# Interface preferences of a minibinder against a peptidase C39-like protein

The target was a peptidase C39-like domain-containing protein from Eubacteriales, possibly represented here by a single domain. Its binding site consisted mostly of loops, rich in charged residues and glycine.

Target sequence: MKYINQLLYEDVPYPTDVKNPDSPMLKGSIKRAGCGLCCLCMVVDRLTTQSLPLEECRDLAIEHKANLDPGTDLKVLSPVIAEKFGLKYRSTSDTQQMIRCLQNGGCAIANVGGDRDDGKYIGVFSHGGHYITVVSADEKELCILDPSLKEGKFDEEGRKGKVRVEGNFAYCDPQVLARDTDNRDPSYYLFTR

Starting sequence of the 85-residue minibinder: KSEEEELREVLKIAYETLRYFGASEEQAKEVVEAFKAYIIEKKLNVDALLTEEAQFKFMKREFRNKKKFKEVDKKWKASGRGKGR

All structures and outcomes were computed, and none was confirmed by experiment. Each candidate was built from, and compared with, the best design so far, termed the incumbent.

## The third helix and its flanking contacts

The first candidate combined E53S and R61E and was predicted to be strongly destabilizing for binding. In the binder's third helix, Glu53 had formed a salt bridge with target Arg184 and a hydrogen bond to the backbone of Gly129, while Arg61 paired with target Asp115. The candidate could not be placed reliably. Removing one charge and reversing the other plausibly broke both pairings, but their shares were not separable.

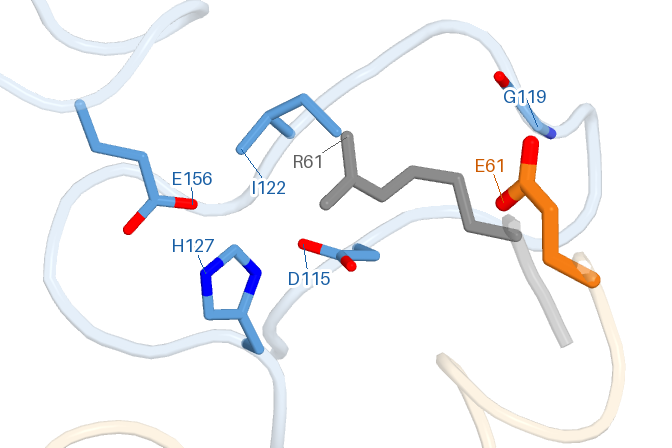
R61E is shown with the old side chain in gray, the new one in orange, and target residues including Asp115, Gly119 and Ile122 in blue. Each close-up shows one of several predicted models, with close polar atoms joined by dashes; the discussion ignores those that don't recur across predictions.

If tested, A54S was expected to come out behind the incumbent. Binder Ala54 had rested against target His127, and the serine version had no dependable pose. A hydroxyl may have been awkward to accommodate in this version of the interface.

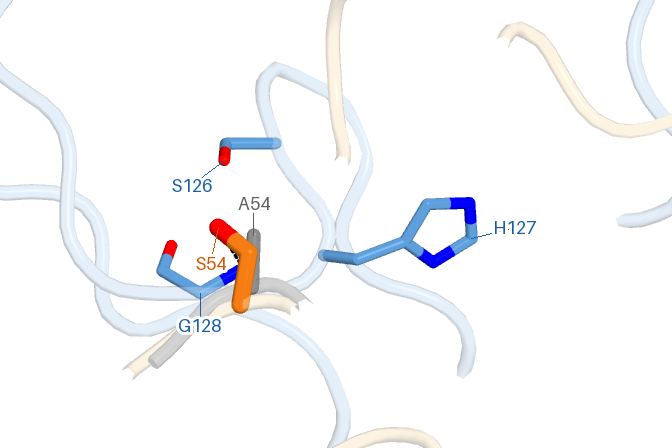
A54S is shown beside target Ser126, His127 and Gly128.

Checked in silico, A54G looked like a downgrade. Its placement was also uncertain, but glycine removes the methyl group that met target His127 and tends to loosen helices, either of which could have contributed.

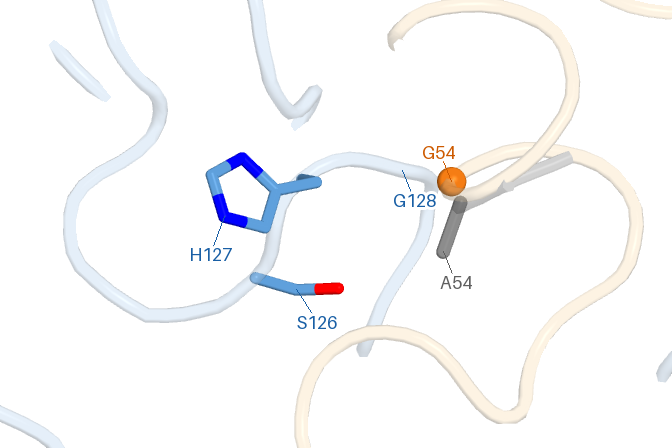
A54G is shown with target Ser126, His127 and Gly128.

For Y20M with T51D, binding was expected to fall sharply. Tyr20, in the binder's first helix, had lain against target Asp22, Ser23 and Pro24, whereas binder loop residue Thr51 only grazed target Arg32. No trustworthy complex emerged, and the loss of the aromatic ring could not be distinguished from the addition of a charge.

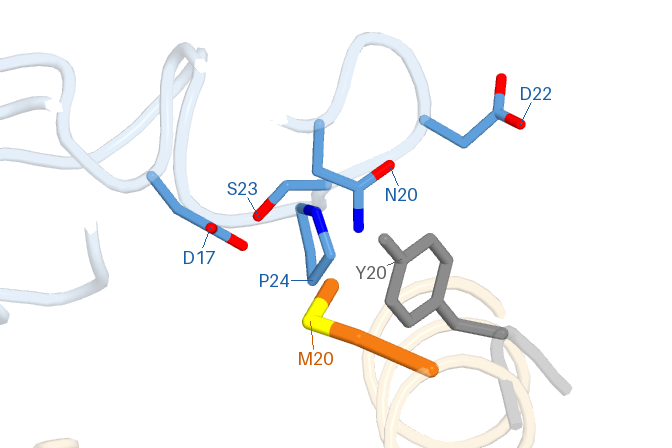
Y20M is shown near target Asp22, Ser23 and Pro24.

The predicted effect of E52L on binding was detrimental. Binder Glu52 had touched target Met25 while sitting near the like-charged Asp17. Leucine might have seemed a way to relieve that repulsion, but its pose was unresolved and the earlier contacts did not explain the loss.

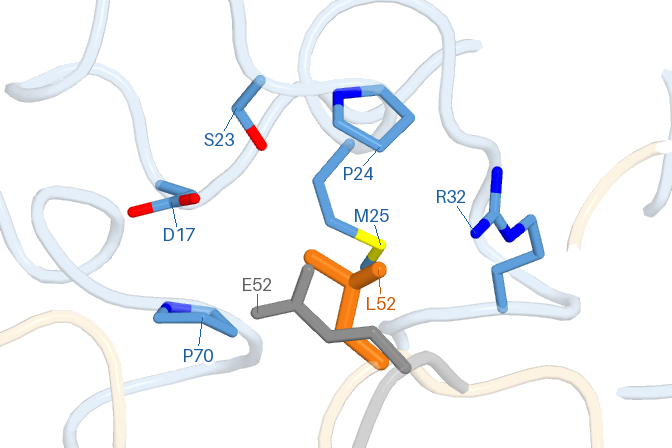
E52L is shown among target residues including Asp17, Met25 and Pro70.

The change F58V was predicted to stabilize binding, and this candidate became the incumbent. Valine kept the third helix's contact with target His127, and binder Asn45 gained a backbone hydrogen bond to target Glu156. The smaller hydrophobic side chain may have let the binder settle more comfortably against these loops.

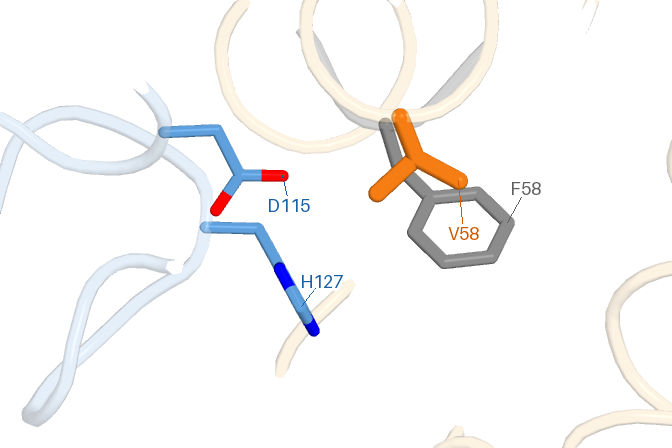
F58V is shown with target Asp115 and His127.

A candidate carrying Y20P and E52K was expected to finish far behind the new incumbent, and it could not be positioned with confidence. Proline may have distorted the binder's first helix while removing its tyrosine ring. Lysine could in principle have attracted target Asp17, which lay near binder Glu52, but its separate effect was unknown.

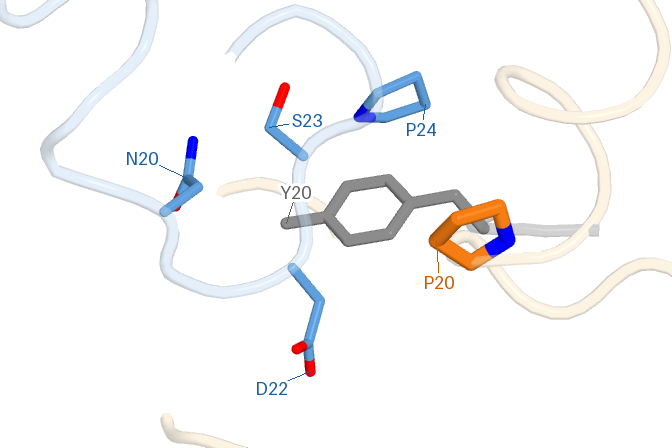
Y20P is shown laid onto the earlier design's pose, near target Asn20, Asp22, Ser23 and Pro24.

Checked in silico again, now alongside Val58, A54S appeared to make little difference. Serine lay against target His127 as alanine had. Its earlier penalty therefore seemed to depend on the surrounding binder residues, and alanine was retained.

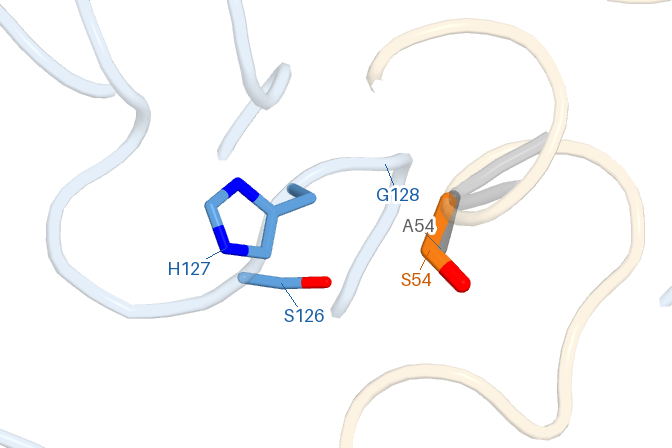
A54S is shown next to target Ser126, His127 and Gly128.

For E52V, the model expected binding to fall. Valine exchanged the like-charge approach to target Asp17 for contact with Met25, and binder Leu50 gained packing against target Arg32. These apparently helpful contacts did not account for the result. Since leucine had also fared worse, this position may have preferred a well-solvated side chain.

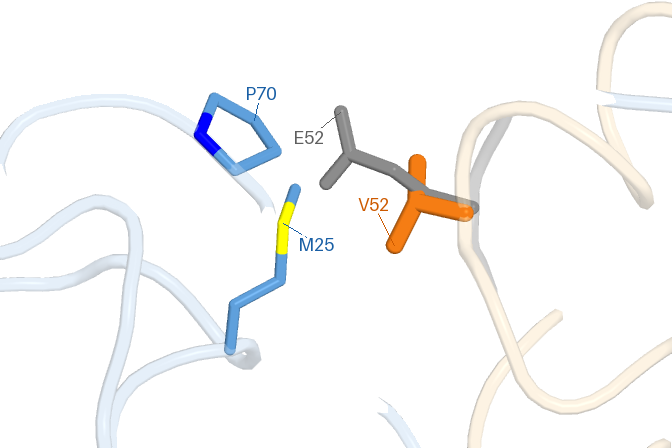
E52V is shown with target Met25 and Pro70.

## Charged partners around the site

The computed effect of L50E on binding was unfavorable. In the loop before the binder's third helix, Leu50 had lain against target Lys31 and hydrogen-bonded through its backbone to Arg32. Glutamate kept the Lys31 contact and added a salt bridge there, but the hydrogen bond disappeared, as did a bridge from binder Lys42 to target Glu157. The new ion pair apparently did not repay these losses.

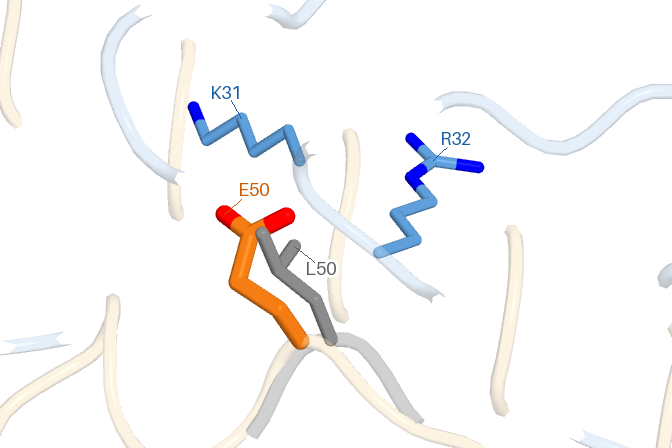
L50E is shown beside target Lys31 and Arg32.

The change E53H was predicted to be strongly destabilizing for binding. Histidine preserved the contact with target Gly128 and the hydrogen bond to the Gly129 backbone, but lost the salt bridge to Arg184. Bridges from binder Lys42 and Asp47 to target Glu157 and Lys31, respectively, also vanished. This suggested that position 53 needed its negative charge, consistent with the earlier candidate containing E53S.

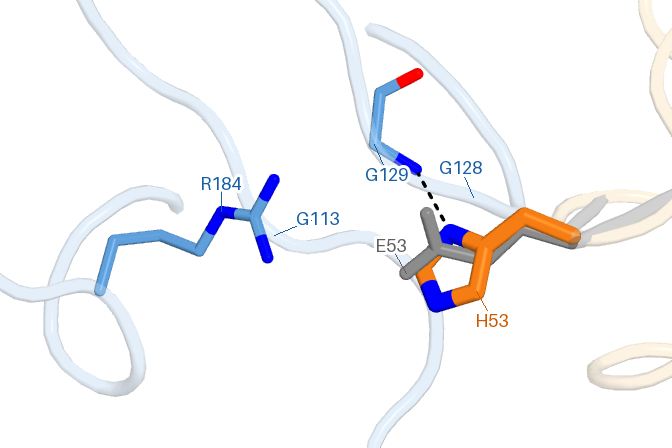
E53H is shown with target Gly113, Gly128, Gly129 and Arg184.

If tested, R81H was expected to come out level with the incumbent. In the binder's tail, Arg81 had formed a salt bridge with target Asp17 and touched Pro70. Histidine contacted both and hydrogen-bonded to Asp17, which seemed an adequate substitute. Arginine was kept.

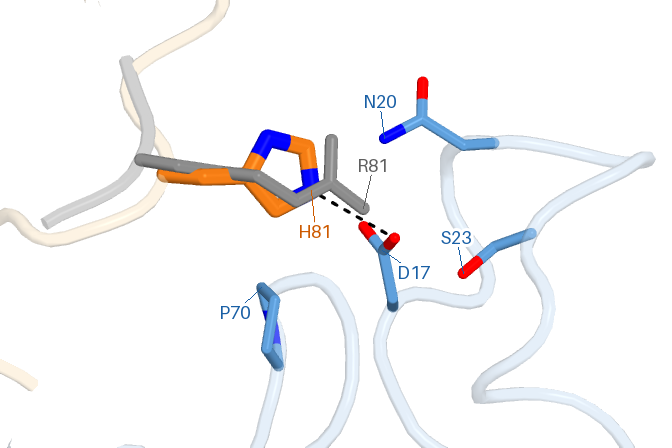
R81H is shown near target Asp17, Asn20, Ser23 and Pro70.

## The binder's connecting loops and tail

Checked in silico, A48D looked like a large upgrade and was carried forward with Val58. Binder Ala48 had made no persistent contact, whereas aspartate reached from the loop to touch target His127 and form a salt bridge with Arg159. Engaging that arginine apparently outweighed the repulsion from nearby target Glu156.

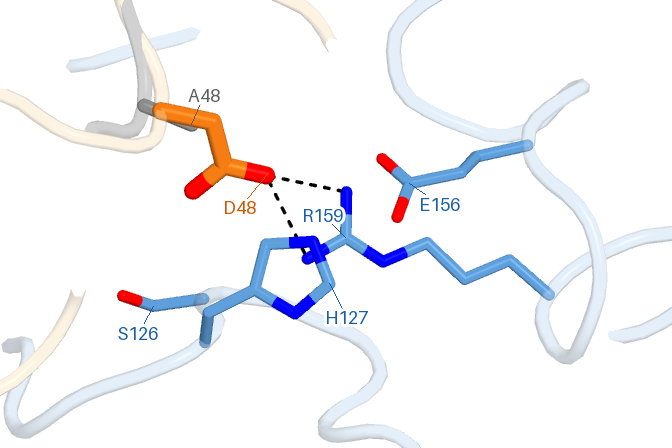
A48D is shown with target Ser126, His127, Glu156 and Arg159.

For D48A with R64P, binding was expected to fall steeply. Alanine gave up the bridge to target Arg159 and only brushed Ser126. Binder Arg64 had hydrogen-bonded to the backbone of target Asp117 and lain against Asp118, while proline made no lasting contact. Undoing the preceding gain probably explained much of the decline, leaving the cost of proline uncertain.

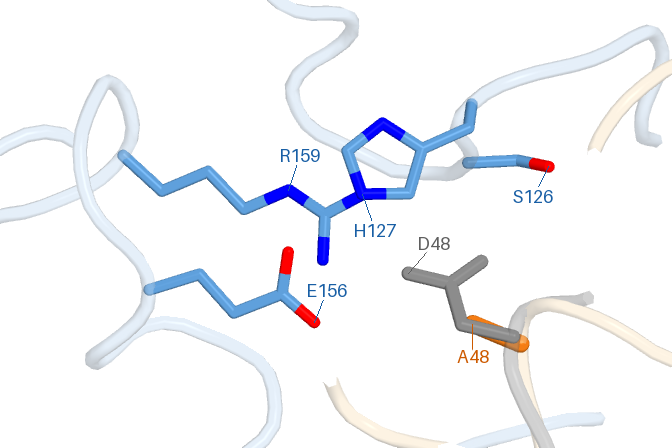
D48A is shown beside target Ser126, His127, Glu156 and Arg159.

The predicted effect of F56M with R64K on binding was neutral, and neither change was kept. Binder position 56 had no regular target partner in either form. Lys64 lost the hydrogen bond to target Asp117 and only skimmed Asp118, suggesting that the arginine's contacts were dispensable, unless the two changes offset each other.

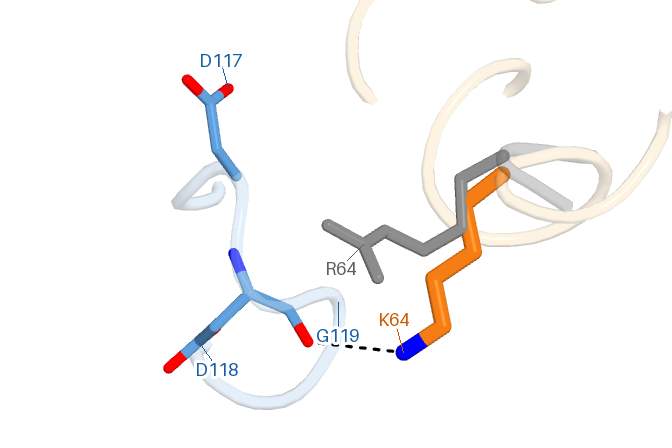
R64K is shown with target Asp117, Asp118 and Gly119.

The change K83R was computed to be neutral for binding, and the incumbent stood. Binder Lys83 had hydrogen-bonded through its backbone to target Arg184, which the new arginine scarcely reached, while binder Leu49 gained contact with target His127. Either basic residue seemed acceptable at this point in the tail.

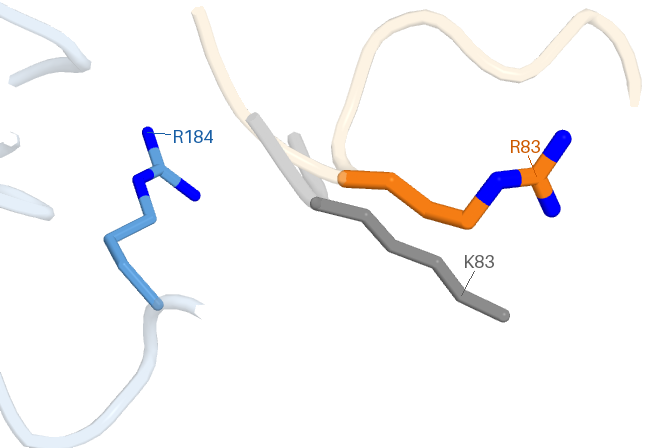
K83R is shown near target Arg184.

A candidate combining N45L and E62V was expected to come out ahead, and it became the incumbent. Binder Asn45 had hydrogen-bonded to target Lys150, whereas leucine lay against Lys150 and Lys153, whose hydrocarbon stems can support nonpolar packing. Binder position 62 made no sustained contact before or after. Elsewhere, binder Leu49 gained contact with target His127 as Asp48 lost it. Leucine offered the more visible explanation, but neither change was examined alone.

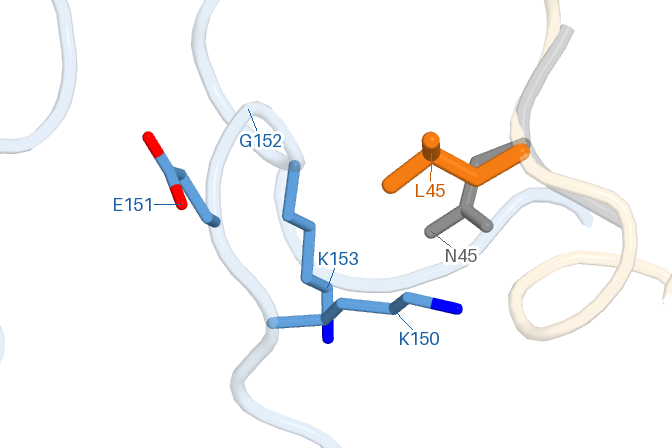
N45L is shown with target Lys150, Glu151, Gly152 and Lys153.

Checked in silico on its own, D48A looked like a severe downgrade. Alanine removed the like-charge approach to target Glu156 but also the salt bridge to Arg159, and binder Leu44 lost its contact with Glu156. New packing from the binder's first helix against target Pro24 and Arg32 did not compensate, supporting the inference that the Arg159 pairing was a principal anchor.

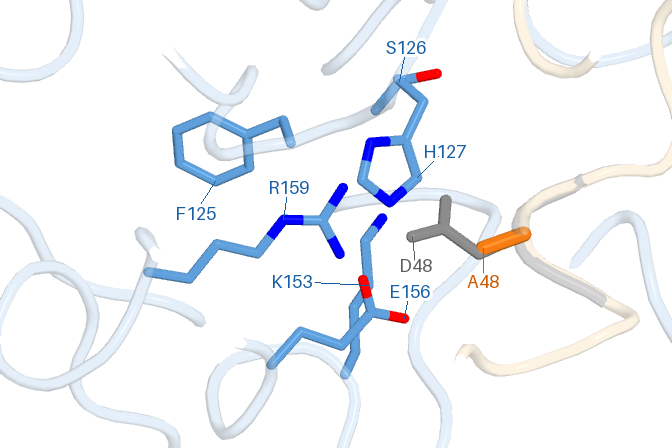
D48A is shown among target residues including His127, Glu156 and Arg159.

## The assembled interface

The best design carried N45L, A48D, F58V and E62V. Its interface was modelled with confidence, and its predicted binding was far better than that of the starting design.

Final sequence: KSEEEELREVLKIAYETLRYFGASEEQAKEVVEAFKAYIIEKKLLVDDLLTEEAQFKVMKRVFRNKKKFKEVDKKWKASGRGKGR

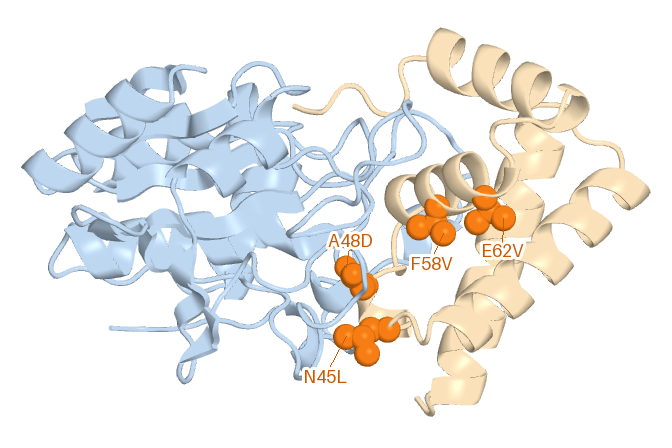
The whole final complex is shown with the target in pale blue, the binder in pale orange, and side chains that differ from the start as orange spheres.

The predictions most clearly favored two acidic anchors on the binder: Asp48 facing target Arg159, and Glu53 facing target Arg184 and the Gly129 backbone. Against target His127 they favored compact side chains, with alanine at binder position 54 and valine over phenylalanine at 58. Leucine at 45, beside target Lys150 and Lys153, was favored together with valine at 62. Support for keeping binder Tyr20, and Arg61 opposite target Asp115, likewise came only from paired changes. Binder positions 64, 81 and 83 tolerated the conservative replacements examined.

The predictions disfavored removing either acidic anchor, placing glycine at binder position 54, replacing Glu52 with leucine or valine, and exchanging Leu50 for glutamate even though it added a salt bridge. They also argued for caution with proline at 20 or 64, although each was seen only alongside another change.